The surface this nanobody is modelled to cover belongs to a histidine kinase from Flavobacterium, possibly a single domain of it. The patch runs from a helix that mixes acidic and hydrophobic side chains, through a loop and a short hydrophobic strand, to a second helix.

Target sequence: MKTKGDIIIVEDDPDDWEVLLDVFDQVMDEHKYENRVIIFEDSTMVVDYLNECKADPFIIISDINMPFMNGYELQEKIHKDPLLGNKGTPYILMSTDNSTTNFFDNAAKSVQGYFNKPVDIDDYKVLITNLLSYWKKNLLPS

Starting nanobody: DVQLQESGGGLVQAGGSLRLSCAASGSIDDFTVLGWWRQAPGKEREFVARINILRGITLADSVKGRFTISIDSAENTLALQMNRLKPEDTAVYYCFAYESRKYWGQGTQVTVSS

Here is the predicted structure of the unmutated complex.
Amino acid sequence: MKTKGDIIIVEDDPDDWEVLLDVFDQVMDEHKYENRVIIFEDSTMVVDYLNECKADPFIIISDINMPFMNGYELQEKIHKDPLLGNKGTPYILMSTDNSTTNFFDNAAKSVQGYFNKPVDIDDYKVLITNLLSYWKKNLLPS
Amino acid sequence: DVQLQESGGGLVQAGGSLRLSCAASGSIDDFTVLGWWRQAPGKEREFVARINILRGITLADSVKGRFTISIDSAENTLALQMNRLKPEDTAVYYCFAYESRKYWGQGTQVTVSS
């Protein structure tokens, strides 16, 4: 079932990576979710990993500003991939920038959400809880 | 229900080496993060080393060049090789594993005498 699939996180910043681990540990425990959480520190490895059938993605949550391949480029690569593009996996972008200009330029390419990264861990837990709850209720059976 | 058991701690002179090992009750290859954290008396637990599911390694700056983290899939263990040990490396070392929940071992004492 897709709703029990892997939660894919793409985050290159070591400080944000550890915050996300804490957020997911708490959210997954509070809601008794059993999804595996896979964090990629290098966006360039994501498509090949997913195509090797080592993961069954439920949702992809990606930072935007990353070296070599940013979050928009990663989304486009997933969208155009012959196998991954047909799965309909939600793709969520996380930004430190309050501007929405770049979002409008790219939103028509199957981006399912665009959010500012919360500074406070409690706000981050709320965001992640809302995202997971929403997509667990709204994702169609594949 | 995951059990982690550290071994290999002890007393060693400065400049010496120790190898820590962590045995897991489940398959160690199934965790998305494995690592080592440490806690000195009166201090908060601090990060030492981790290895992700792609076998990417991150080390704390204070241990880079001295410590090595590895997985032995055949023995189902996580290892921390500690070389050129310093008195400030004195701490209880905890094995850490993550999949959807955090799991901690009970810790093993490492003491580095001057």
């Amino acid at each position: 079932m897709k709703t029990k699939g892997d939660i894919i996180i793409v985050e290159d910043d070591p400080d944000d990576w550890e915050v996300l681990l804490d957020v997911f540990d708490q959210v997954m425990d509070e809601h008794k979710y059993e999804n595996r959480v896979i964090i990629f520190e290098d966006s360039t490895m994501v498509v090949d990993y997913l195509n090797e059938c080592k993961a069954d993605p439920f949702i992809i949550i990606s930072d935007i500003n990353m070296p070599f391949m940013n979050g928009y480029e990663l989304q486009e690569k997933i969208h155009k991939d012959p196998l991954l593009g047909n799965k309909g996996t939600p793709y969520i972008l996380m930004s430190t920038d309050n501007s929405t200009t770049n979002f409008f330029d790219n939103a028509a390419k199957s981006v399912q959400g665009y959010f500012n990264k919360p500074v406070d861990i409690d706000d981050y837990k709320v965001l992640i809880t809302n995202l997971l709850s929403y997509w667990k209720k709204n994702l169609l059976p594949s | 229900d995951v059990q982690l058991q550290e071994s290999g701690g002890g007393l060693v002179q400065a400049g010496g080496s120790l190898r820590l090992s962590c045995a897991a009750s489940g398959s160690i290859d199934d965790f998305t993060v494995l690592g080592w954290w440490r806690q000195a008396p009166g201090k908060e637990r601090e990060f030492v080393a981790r290895i992700n599911i792609l076998r990417g390694i991150t080390l704390a700056d204070s241990v880079k060049g001295r410590f090595t983290i590895s997985i032995d899939s055949a023995e189902n263990t996580l290892a921390l090789q500690m070389n050129r040990l310093k008195p400030e490396d004195t701490a209880v070392y905890y094995c850490f594993a993550y999949e959807s929940r955090k799991y901690w071992g009970q810790g093993t004492q490492v003491t580095v005498s001057s």

Every structure and binding effect here comes from computing and evaluating model interfaces, and none has been measured. Residues are numbered sequentially along each chain, not by an antibody convention. Each step makes one or more script-chosen replacements in the running best, which is initially the starting nanobody.

We begin with R50I in the binder's CDR2 loop. The starting design has no reliable placement on the target, so R50 has no contacts to assign. Would swapping the running best for this variant improve our hit?

Prediction: No, a setback. Trading a long, charged side chain for a branched hydrophobic one leaves the placement uncertain, so contacts cannot explain the loss.

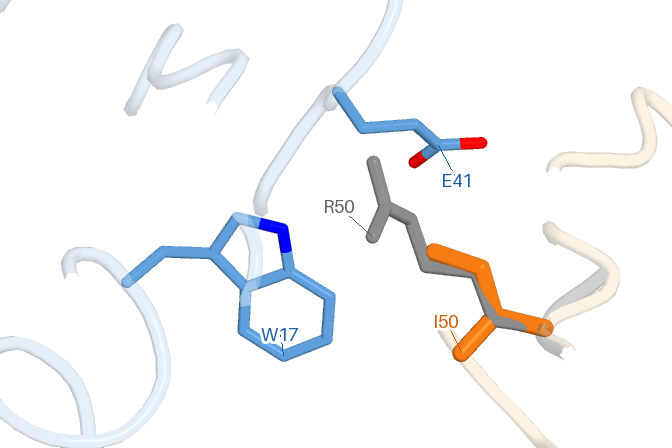
R50I near target W17 and E41, with the old binder laid onto the new pose; the old side chain is gray, the new one orange and target residues blue. Here and below, any dashes link polar atoms that lie close in one sampled model; the discussion ignores those that don't recur across predictions.

Y98H changes an aromatic residue in CDR3 whose partners are likewise unknown. Could it give the binder a tighter hold?

Prediction: No, a looser hold. With the smaller, more polar ring there is still no dependable model to interpret, and the starting design stays.

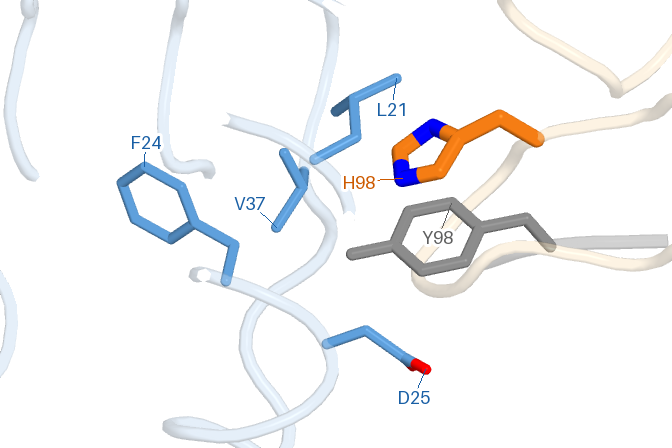
Y98H with target L21, F24, D25 and V37.

Suppose someone swapped in L54V, shortening a CDR2 leucine that also has no assignable contacts. Would that be an upgrade?

Prediction: Yes, an upgrade. The binder now settles into a defined position, with V54 against target F40, M45 and Y49. A compact valine may fit this hydrophobic cluster more easily than leucine. L54V is carried forward.

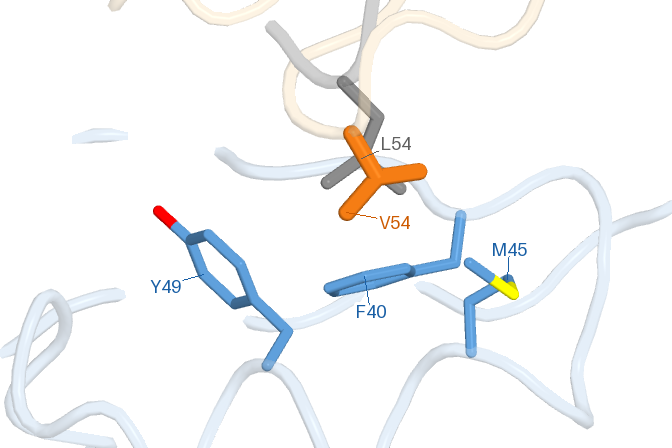
L54V with target F40, M45 and Y49.

The next step combines Y98F, S100R and R101W in CDR3. In the running best, Y98 rests on target L21 and V37, S100 grazes target F24, D25, M28, E34 and N35, and R101 forms a salt bridge with target D29. Would binding suffer?

Prediction: No, binding is expected to improve. F98 keeps the tyrosine's partners, R100 lies against target M28, E34 and N35, and W101 covers target D25, M28 and D29. Fuller packing plausibly outweighs losing both the salt bridge and binder E99's contact with target R36. All three replacements are kept, though none can be credited alone.

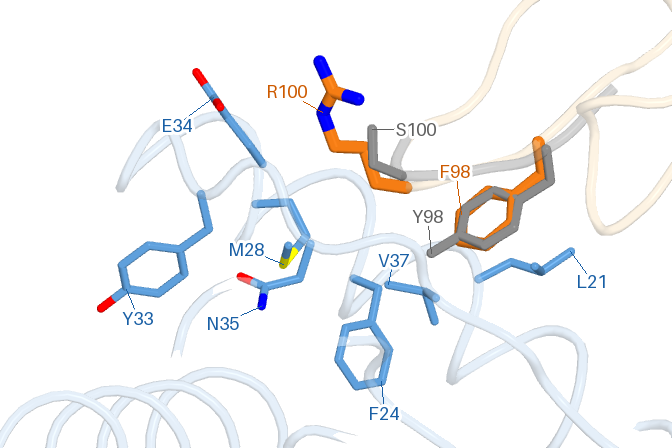
S100R and Y98F with target residues including L21, M28, E34, N35 and V37.

R100K keeps the positive charge of the arginine that meets target M28, E34 and N35. What does it do to binding?

Prediction: It weakens binding greatly. Lysine still reaches target M28 and E34 but not N35, while binder V54 loses target M45 and binder W101 loses target M28. Charge alone seems insufficient, and arginine's broad, flat tip may help seat the whole binder. R100 stays.

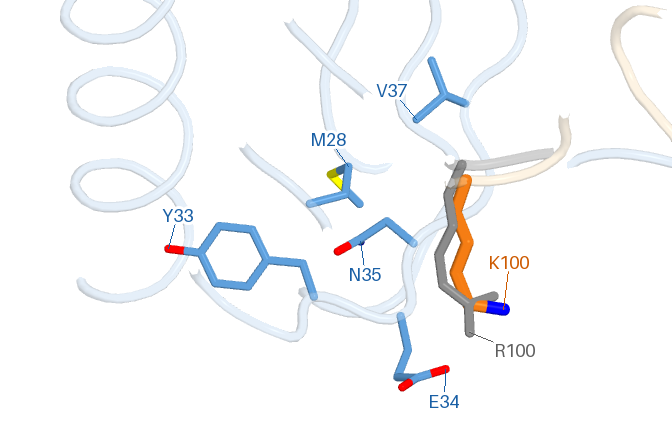
R100K with target M28, Y33, E34, N35 and V37.

Now take V54S with E99G. Binder V54 touches target M45 and Y49, and binder E99 makes a backbone-to-backbone hydrogen bond with target V37. Would this variant improve on the running best?

Prediction: No, a large setback. The binder no longer has a reliable placement. Serine may be too polar for the hydrophobic cluster, and glycine may make CDR3 too flexible, but this step cannot separate the two.

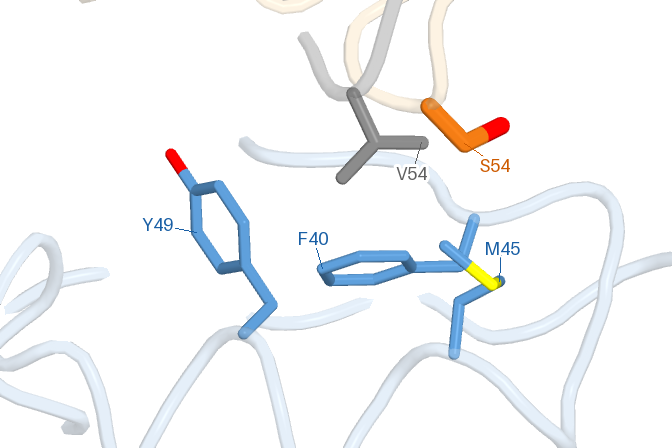
V54S with target F40, M45 and Y49.

F96M exchanges a CDR3 ring that leans on target L21 for a flexible hydrophobic chain. Could it tighten the hold?

Prediction: Yes, a tighter hold. M96 only brushes target L21, while binder R100 gains a hydrogen bond to the backbone of target E34 and stops packing against N35. The benefit may be indirect, with removal of the ring letting the loop settle differently. F96M joins the running best.

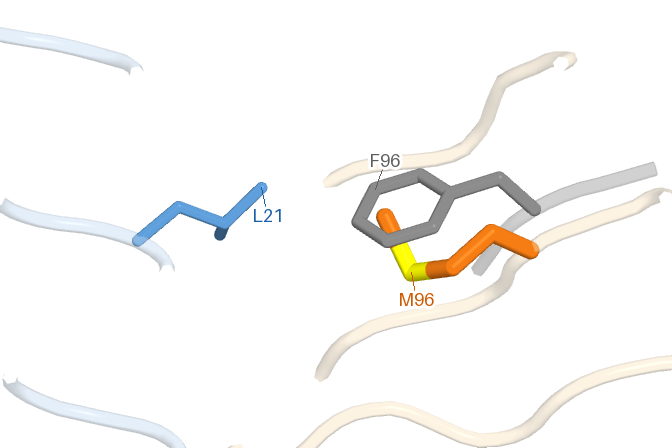
F96M beside target L21.

Suppose V33H, E99R and R100M went in together. V33, in CDR1, sits against target W17, E99 pairs with the backbone of target V37, and R100 contacts target M28 and E34, bonding to the latter's backbone. Would that be an upgrade?

Prediction: No, a steep downgrade. No trustworthy arrangement emerges. Methionine cannot supply arginine's side-chain hydrogen bonds, and histidine may crowd the target's tryptophan, but any of the three replacements could be responsible.

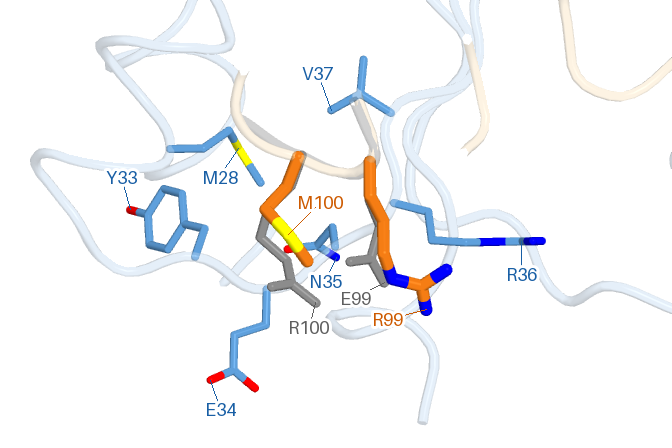
R100M and E99R with target M28 and Y33 through V37.

Another combination is N52H, F98I and R100K. N52, in CDR2, lightly touches target I39 and E41, F98 rests on target L21 and V37, and R100 engages target M28 and E34. If these were made, would binding suffer?

Prediction: Yes, severely. The binder's position becomes uncertain. R100K was already costly alone in an earlier background, so it is a likely contributor, and the effects of the other two remain unresolved.

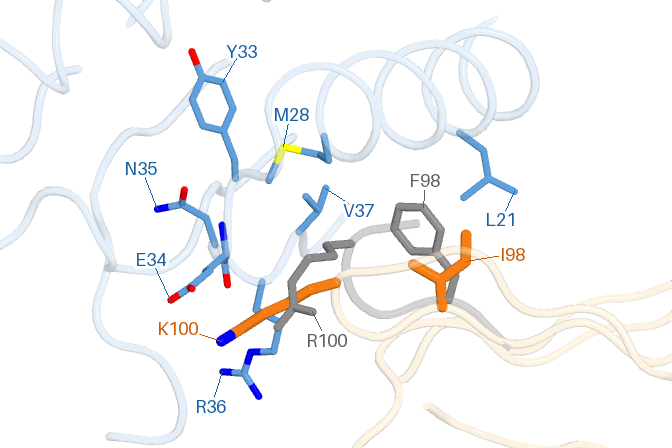
R100K and F98I, laid onto the earlier design's pose, with target residues including L21, M28, E34 and V37.

I57T puts a smaller, polar residue at a CDR2 position with no consistent target contact. What does it do to binding?

Prediction: Nothing notable; modelled binding holds steady. Threonine finds no lasting partner either, which probably explains the indifference. The running best keeps I57.

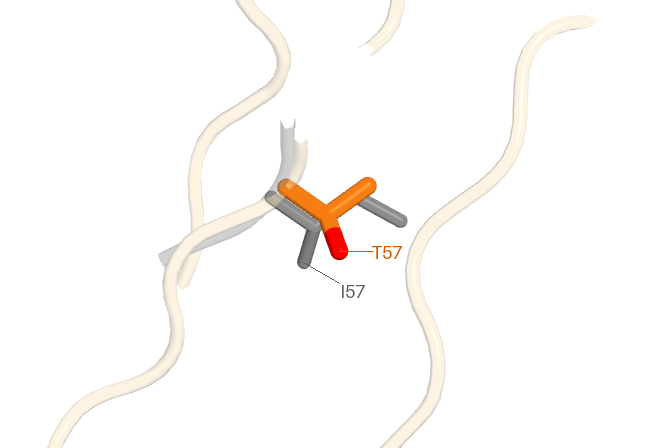
I57T, with no target residue close enough to be drawn.

T32V replaces a hydroxyl with a methyl group in CDR1. T32 lies along target R36, V37 and I38 and hydrogen-bonds to the backbone of V37. Would this variant make a better hit?

Prediction: No, a major setback. The binder loses its defined placement. Because valine is nearly the same shape as threonine, the likely cause is the missing hydroxyl and its bond to the target strand.

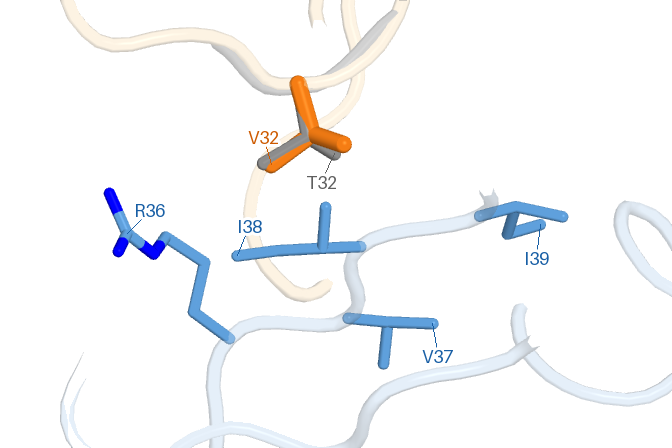
T32V, laid onto the earlier design's pose, with target R36, V37, I38 and I39.

E99W and R100Y put aromatic rings where the binder bonds to the backbone of target V37 and E34 and contacts target M28. Could they give a tighter hold?

Prediction: No, a much looser hold. The model offers no dependable contacts to inspect. Losing the arginine may be enough to explain this, although the neighboring rings could also be too bulky.

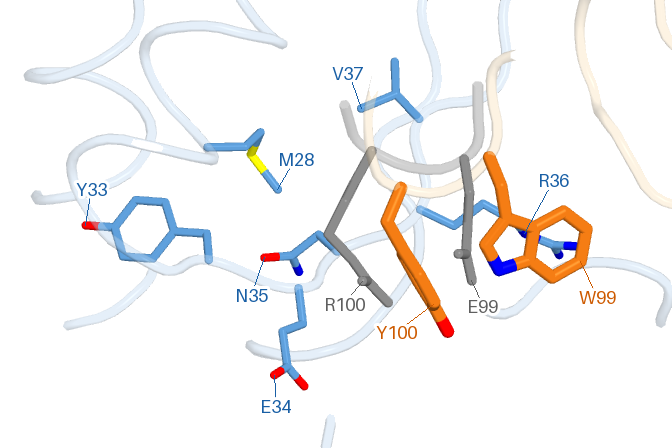
R100Y and E99W with target M28 and Y33 through V37.

Suppose R100Q were made alone, putting a neutral amide in place of the arginine that meets target M28 and E34. Would that be an upgrade?

Prediction: No, a large downgrade. The binder cannot be placed with confidence. Glutamine can donate hydrogen bonds, but it has less reach and no charge, both of which may matter on this acidic surface.

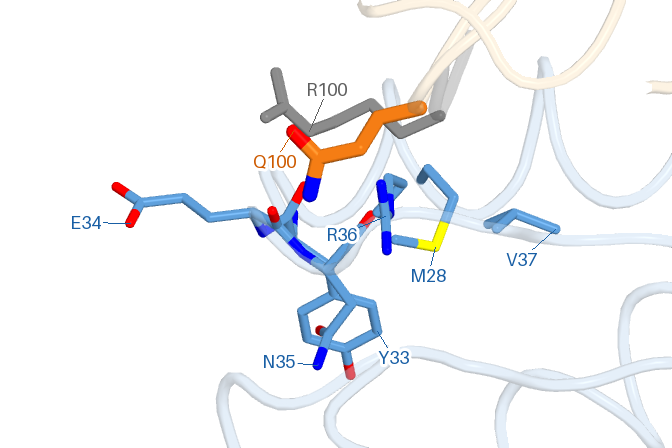
R100Q, laid onto the earlier design's pose, with target M28 and Y33 through V37.

R100N puts a still shorter amide at the same position, where arginine bonds to the backbone of target E34. Would binding suffer?

Prediction: Yes, greatly. Again no clear placement appears. Together with lysine and glutamine, this suggests that the site favors arginine's combination of length, charge and hydrogen-bonding geometry. The running best is unchanged.

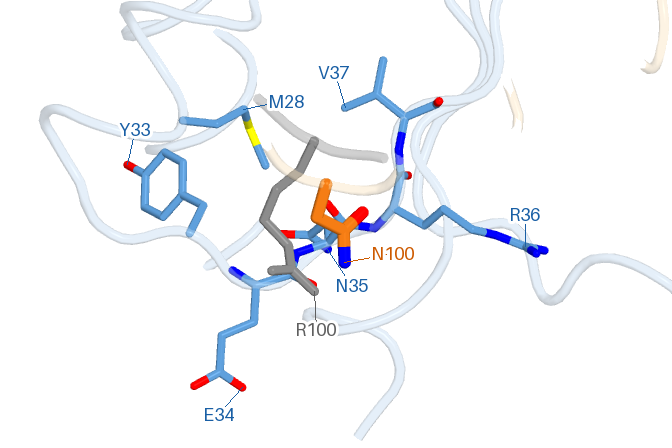
R100N, laid onto the earlier design's pose, with target M28 and Y33 through V37.

Now consider T58H with E99I. T58, in CDR2, hydrogen-bonds to target E41, and E99 pairs through its backbone with target V37. What do these replacements do to binding?

Prediction: They strengthen it. H58 rests against target P14, and I99 keeps the backbone bond while adding contact with target R36. Binder R100 gains a hydrogen bond to the backbone of target N35, though binder R50 loses its salt bridge with target E18. Isoleucine favors an extended backbone and may steady the pairing with the target strand, but either replacement could account for the gain. Both are kept.

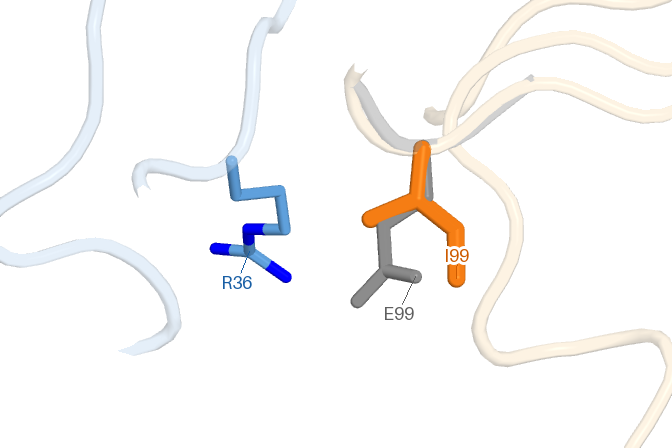
E99I beside target R36.

The best design overall carries L54V, T58H, F96M, Y98F, E99I, S100R and R101W. It is predicted to bind far better than the start, with a confidently modelled interface.

Final nanobody: DVQLQESGGGLVQAGGSLRLSCAASGSIDDFTVLGWWRQAPGKEREFVARINIVRGIHLADSVKGRFTISIDSAENTLALQMNRLKPEDTAVYYCMAFIRWKYWGQGTQVTVSS

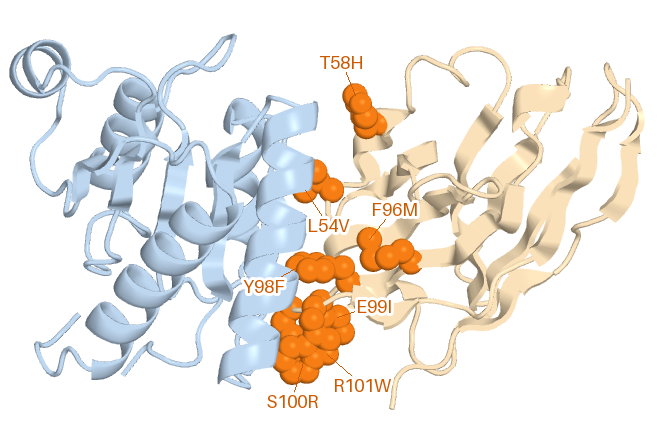
The whole final complex, with the target pale blue, the binder pale orange and side chains that differ from the start as orange spheres.

So what does this target want? The predictions favor a binder that hydrogen-bonds to the exposed backbone of its loop and strand. Binder T32 offers a hydroxyl to target V37, binder position 99 pairs with the same residue through its backbone, and binder R100 reaches target E34 and N35. Both glutamate and isoleucine support the pairing at 99, whereas every variant that gave up R100 fares far worse.

Around those bonds, the models favor well-fitted hydrophobic side chains: a compact valine at binder 54 for target M45 and Y49, and methionine over phenylalanine at binder 96. The aromatic binder residues F98 and W101, introduced only as part of a group, cover the target helix from L21 to D29. Polar partners complete the modelled interface, with binder R50 and N52 meeting target E41, and binder K102 meeting target D22.

The predictions argue against removing the hydroxyl at binder 32 or treating lysine or an amide as a stand-in for R100. With less certainty, because they were tried together, they also discourage serine at 54 and glycine at 99.